# A nanobody against a ChrR-like cupin

One glutamate stood out on the target, a ChrR-like cupin domain-containing protein from Dikarya. It sat on a strand, where the starting nanobody's CDR2 loop met it with backbone hydrogen bonds. All structures and binding effects here are model predictions, not experimental findings.

Target sequence: MPKLESEFKPASSIASQASHNGTLTQRVLSHDSDTGDKTVLLAHSPGAKWGNTEDDETSTCIHEYWEECYIIEGRLYDVGKKLWFEAGSYCCRPPGMVHGPYRADEVVGCREVAWVRYPAKTV

Starting nanobody: QVQLVESGGGLVQAGGSLRLSCAASGSTSSLYGSGWYRQAPGKERELVAAIGYLLGTTYYADSVKGRFTISRDNAKNTVYLQMNSLKPEDTAVYYCAARVRGSPGSYWGQGTQVTVSS

The two are predicted to dock like this:
Amino acid sequence: MPKLESEFKPASSIASQASHNGTLTQRVLSHDSDTGDKTVLLAHSPGAKWGNTEDDETSTCIHEYWEECYIIEGRLYDVGKKLWFEAGSYCCRPPGMVHGPYRADEVVGCREVAWVRYPAKTV
Amino acid sequence: QVQLVESGGGLVQAGGSLRLSCAASGSTSSLYGSGWYRQAPGKERELVAAIGYLLGTTYYADSVKGRFTISRDNAKNTVYLQMNSLKPEDTAVYYCAARVRGSPGSYWGQGTQVTVSS
């Protein structure tokens, strides 16, 4: 199913799913079930850490989809770059891009919008 | 510079309530979030509750969900922790923390003692 038509509504009215032992909450704002493409609102709890596994600040991330993110509130620490990225920061990650690991702000965590798009399978 | 002052701690019977306050002063225009942490003797400091100022997003430790409520009074630059149905295991020093945009570190208060007697 392609992404369904949806007018403005509060994101808080959309069901959430927890992962990473409760340190990451996801709300799926839109989803194409044929392709897997989705737009999500992510909430990282204060002090959350992630990479290849939960609470792992030593392993980087790689995934097979395009990911764009925009930080709405809080900040993320990129462990590899040793830099904080505050609200208003944007990233675009092609499939196979090595990135992270990350840590969310220890006081407020971080909220971001992410757009996930899977490459078409081709011959 | 931001200074944080906690108040509202004390001794209370199990099942009782307290409200902690964290008043921020100084260069407060760039504050964007606050949280409460606690540390009991012999234990690591743990998150209790946090609030982001832009979206009002709140986070709670599982051990306090449904009993504690974090809130903010924007006009007073004050963050509150309403603690209801207190238990002896809630006994700890409670610390307020705040985030200022662009600051490398967080600001922390000196802490306020909460003691819950059985």

Numbering runs sequentially along each chain, without an antibody scheme. That glutamate was the target's E73, near R111. CDR1 and CDR3 faced the target's R75, E86 and the stretch from D105 to V108. Each variant was compared with its parent, the best design up to that point.

## CDR1 and the loop from E106 to V108

With Y to F at position 32 and S to A at position 106, the binder likely ranked far below the parent. In CDR1, Y32 had rested on the target's G74 and V108 and hydrogen bonded to E86, while S106 in CDR3 had bonded to the target's E106. Both mutations removed a bonding hydroxyl, and no reliable pose emerged to show which loss mattered.

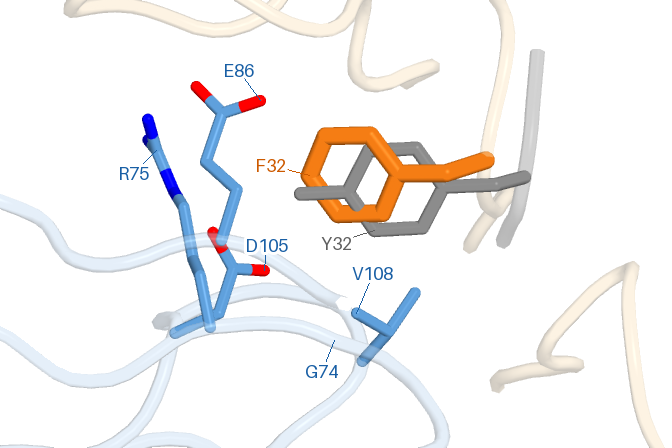
Y to F at position 32 near the target's G74, E86 and V108, with the old side chain in gray, the new one in orange and target residues in blue. Each close-up shows one of several predicted models, with close polar atoms joined by dashes; a bond that most other predictions lack is treated as absent in the text.

The variant with G to L at position 33 and R to Y at position 101 badly underperformed the parent in predicted binding. G33 had only grazed the target's V107 and V108, and R101 had held no stable contact. Leucine may have crowded CDR1, but the variant could not be placed with confidence, so the cause remained open.

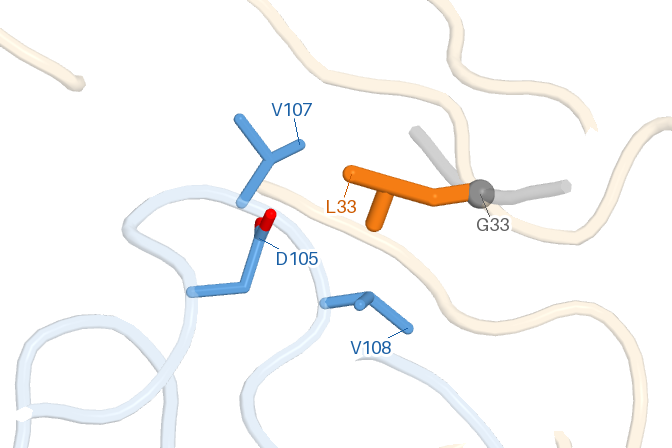
G to L at position 33, with the target's D105, V107 and V108.

## CDR2 beside E73 and R111

Under T to S at position 57, predicted binding was better. Threonine had leaned on the target's R111 and hydrogen bonded to it. Serine did the same and added a bond to E73, perhaps because losing the methyl group let the hydroxyl turn toward the carboxylate.

Elsewhere, the binder's L54 settled against the target's I72, and the G102 backbone bonded to E86. The binder's Y32 and R99 lost their polar links to E86, and A97 left V107. This variant became the parent.

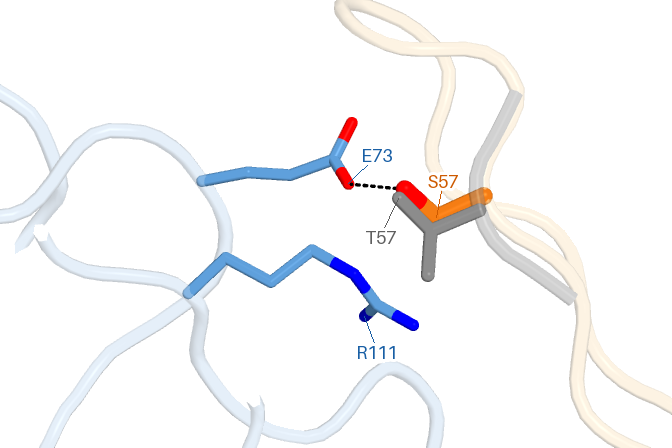
T to S at position 57, with the target's E73 and R111.

## CDR3 and CDR1 around R75 and D105

With R to V at position 99 and G to R at position 102, the binder was expected to rank far below the parent. R99 had formed a salt bridge with the target's D105 and lain against V107, despite the like charge of R75 nearby. The G102 backbone had bonded to E86. No dependable pose was found. Valine could not form the salt bridge, and arginine may have restricted a turn that needed glycine, so either could have been responsible.

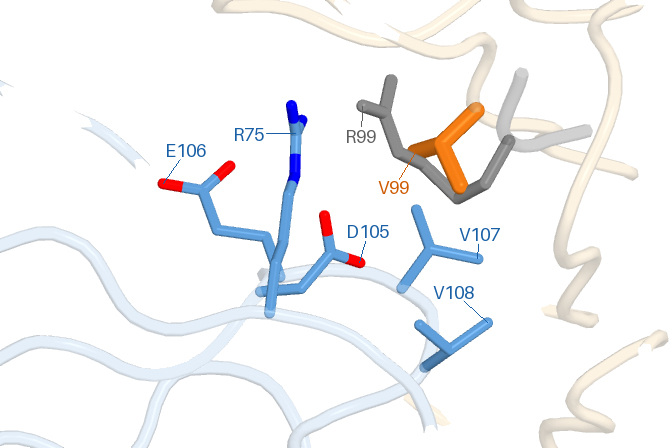
R to V at position 99, with the target's R75, D105 and V107.

The variant with S to R at position 103 and S to A at position 106 underperformed the parent in modelled binding. Position 103 lost its backbone bond to the target's R75, and the new arginine barely reached that similarly charged residue. Alanine gave up the bond to the target's E106 and only brushed V107. The binder's Y32 and A97 recovered their contacts with E86 and V107, while L54 left I72. Alanine at 106 had now appeared in two setbacks, though never alone.

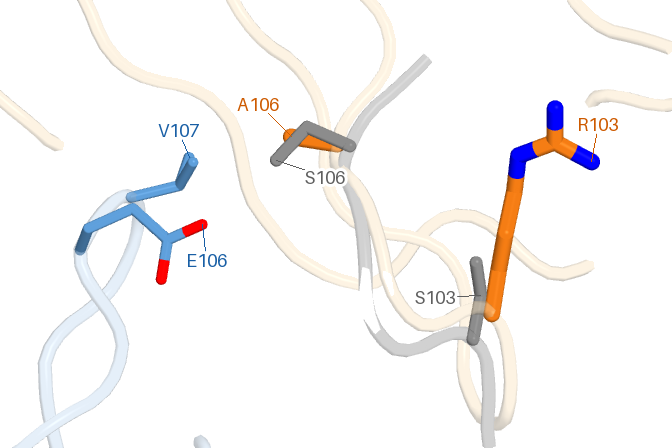
S to A at position 106 and S to R at position 103, with the target's E106 and V107.

Under Y to F at position 32 and R to T at position 101, computed binding improved. In this parent, Y32 had bonded to the target's D105. Phenylalanine packed against D105 and R75 instead, while keeping G74 and V108. Threonine lay against E86, as arginine had in this parent.

The binder's L47 also reached V107, and the backbones of G56 and S57 bonded to E73. In exchange, Y37 lost its bond to the E106 backbone, Y53 lost its bond to E73, and L55 left R111. Neither mutation could take sole credit, but phenylalanine at 32 was evidently acceptable in this setting. Both were carried into the new parent.

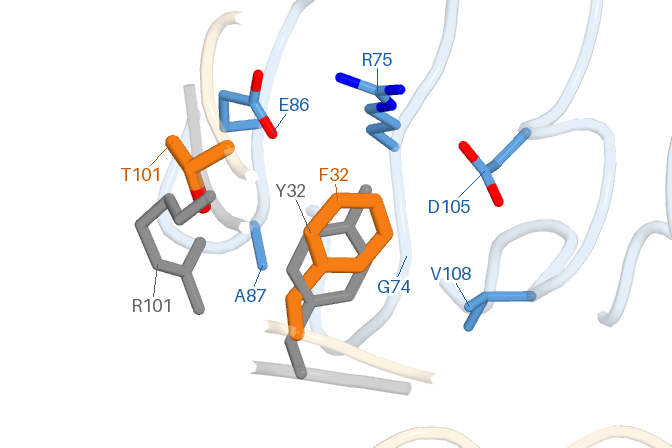
Y to F at position 32 and R to T at position 101, with the target's G74, R75, E86, D105 and V108.

## CDR1 and CDR2 from V107 to P46

With S to M at position 34, the binder likely ranked alongside the parent. Both side chains made only glancing contact with the target's V107 and V108, so the longer one apparently found nothing to fill. The binder's L55 regained R111, while backbone bonds from S57 to E73 and V100 to R75 disappeared. The parent kept its serine.

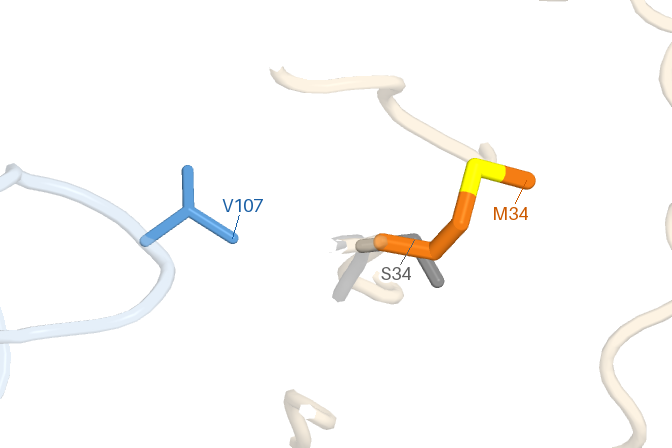
S to M at position 34, with the target's V107.

The variant with S to A at position 34 and Y to V at position 59 fell far short of the parent in predicted binding. S34 had been peripheral, whereas Y59 in CDR2 had covered the target's S45 and P46. There was no trustworthy pose to inspect. Aromatic rings pack well on proline, and position 34 had tolerated methionine, so the lost tyrosine was the likelier cause.

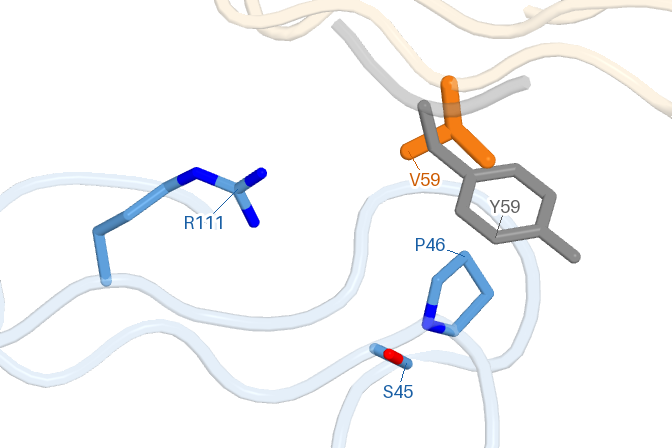
Y to V at position 59, with the target's S45, P46 and R111.

Under F to L at position 32, expected binding was worse. The ring had spanned the target's G74, R75, D105 and V108, but leucine merely skimmed V108. The binder's Y37, L47 and A50 also stopped packing on V107. New contacts from Y37 to the E106 backbone, L54 to E73 and R99 to R75 did not compensate. Greasiness alone seemed insufficient here, with a broad, flat ring fitting better.

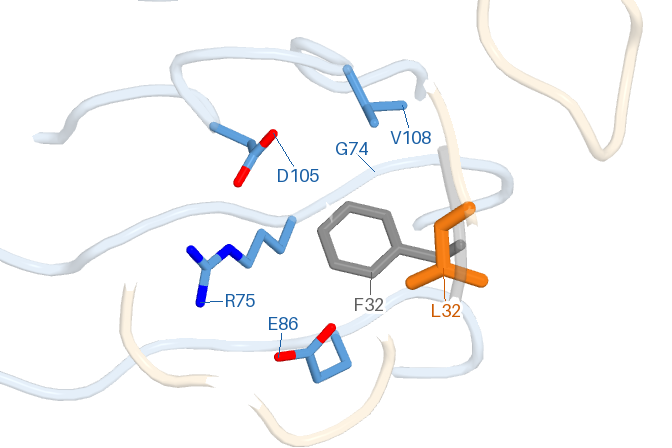
F to L at position 32, with the target's G74, R75, D105 and V108.

With G to Y at position 56, the binder was predicted to rank far below the parent. The G56 backbone had bonded to the target's E73, and the variant had no convincing pose. Glycine can adopt backbone angles that other residues resist, so tyrosine may have distorted the CDR2 turn or simply lacked room.

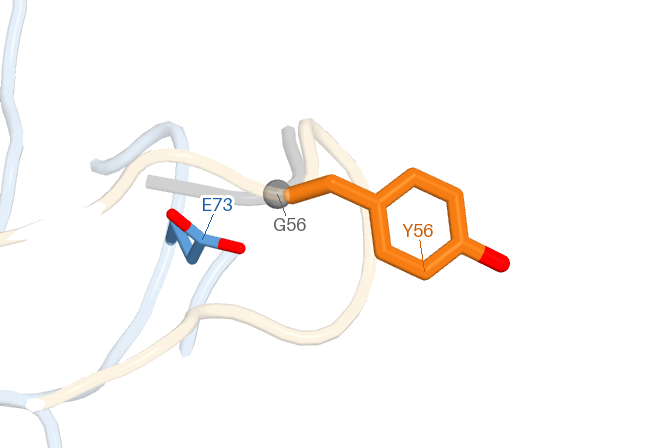
G to Y at position 56, with the target's E73.

The variant with G to T at position 35 and Y to S at position 59 trailed the parent by a wide margin in computed binding. G35 had sat just within reach of the target's V107, and Y59 had covered S45 and P46. The model could not settle on a pose. Added bulk near the valine and the missing ring were both plausible causes.

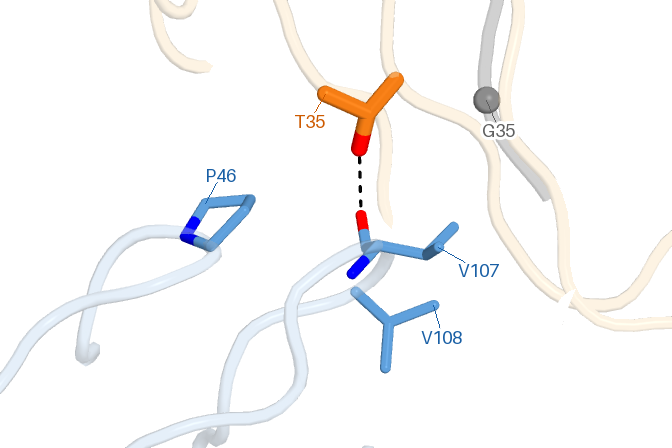
G to T at position 35, with the target's P46, V107 and V108.

## The CDR3 and CDR2 loops and the surface between them

Under G to P at position 102 and S to G at position 103, modelled binding was much worse. Glycine at 103 preserved the backbone bond to the target's R75, but proline at 102 lost the one to E86. The binder's V100 also lost its bond to R75, and T101 left E86. Proline has no backbone NH to donate and stiffens a loop, which made it the more plausible culprit.

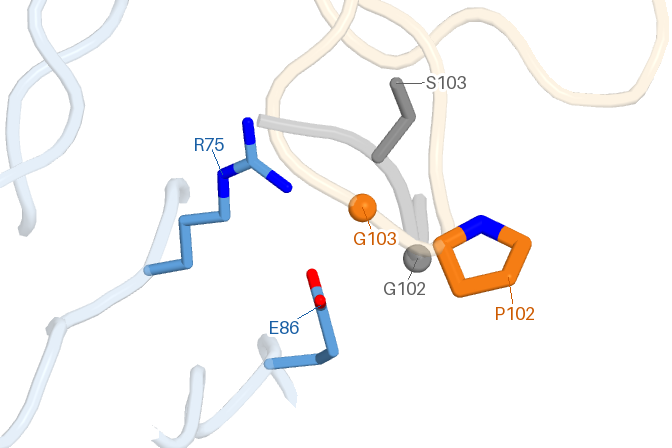
G to P at position 102 and S to G at position 103, with the target's R75 and E86.

With S to A at position 57 and Y to T at position 59, the binder likely ranked far beneath the parent. Alanine still touched the target's R111 but made none of serine's hydrogen bonds to it or to E73. Threonine kept P46 and lost S45. The binder's G56 also released E73, although Y53 regained it. Both mutations thinned the CDR2 contacts, and their effects could not be separated.

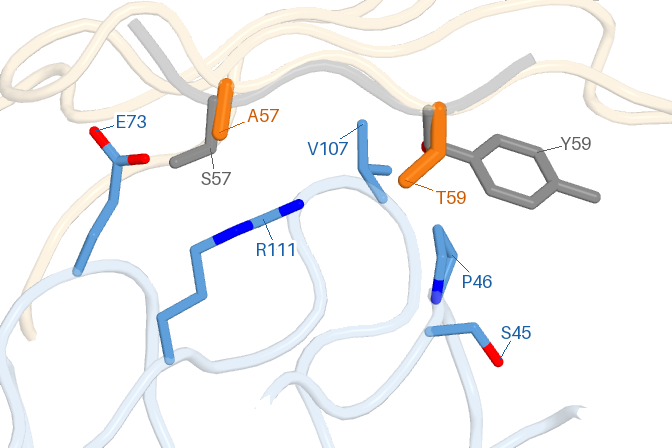
S to A at position 57 and Y to T at position 59, with the target's S45, P46, E73 and R111.

The variant with G to W at position 35 and P to Q at position 104 greatly underperformed the parent in predicted binding. G35 had lightly touched the target's V107, and P104 had grazed R75 and W84. Those faint contacts did not explain the drop, and the variant's pose was unresolved. Tryptophan may have been too large, or CDR3 may have needed the rigidity of that proline.

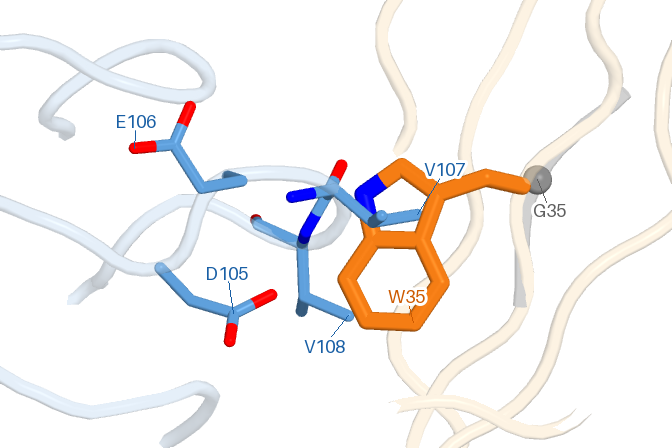
G to W at position 35, laid onto the parent's pose, with the target's D105, E106, V107 and V108.

Under R to T at position 99, expected binding was far worse. Threonine removed the like charge beside the target's R75, hydrogen bonded to R75 and D105, and still packed on V107 and V108. However, the salt bridge to D105 was gone. The binder's Y37, L47 and A50 also lost their packing on V107, though Y37 bonded to the E106 backbone. Arginine's reach and charge were apparently worth more than these neutral bonds.

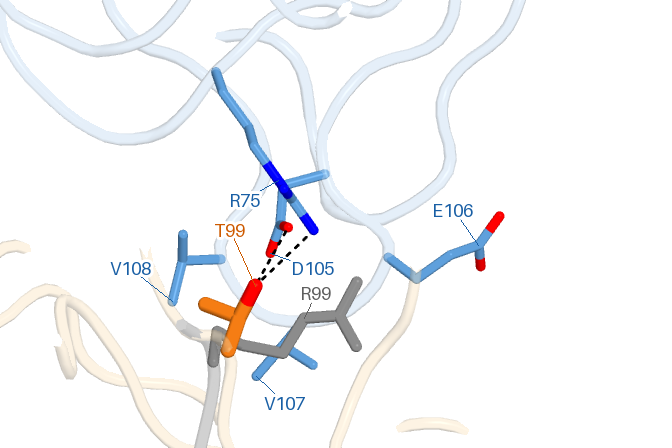
R to T at position 99, with the target's R75, D105, V107 and V108.

## What this target wants

The best design carried Y to F at position 32, T to S at position 57 and R to T at position 101. It was predicted to bind far better than the start, with moderate confidence in its interface.

Final nanobody: QVQLVESGGGLVQAGGSLRLSCAASGSTSSLFGSGWYRQAPGKERELVAAIGYLLGSTYYADSVKGRFTISRDNAKNTVYLQMNSLKPEDTAVYYCAARVTGSPGSYWGQGTQVTVSS

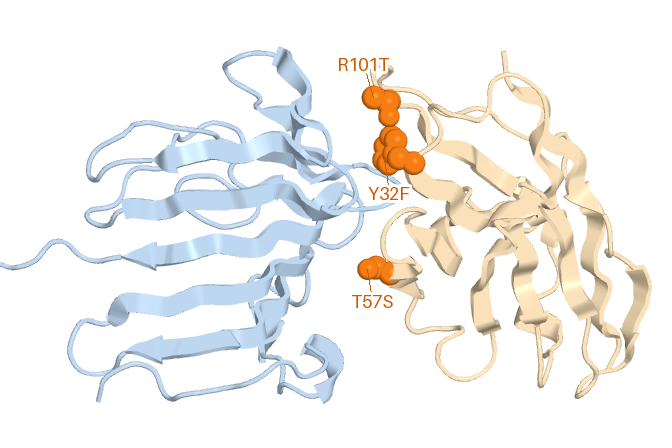
The final complex, with the target in pale blue, the binder in pale orange and side chains that differ from the start as orange spheres.

The predictions favored a CDR2 that wrapped the target's E73 in backbone hydrogen bonds, with glycine at 56 and a small hydroxyl side chain at 57 linking E73 to R111. They favored an aromatic ring at 32 over the target's G74 and V108, and arginine at 99 paired with D105. The binder's Y37, L47 and A50 packed around V107, and the CDR3 backbone at 100, 102 and 103 bonded to R75 and E86. Threonine suited 101, although it was never tested alone, and 34 tolerated methionine without benefit.

The clearest things to avoid were leucine at 32, tyrosine at 56 and threonine at 99. Evidence from paired mutations was less certain, but it favored keeping tyrosine at 59 against the target's P46, serine at 106, and the glycines at 33, 35 and 102.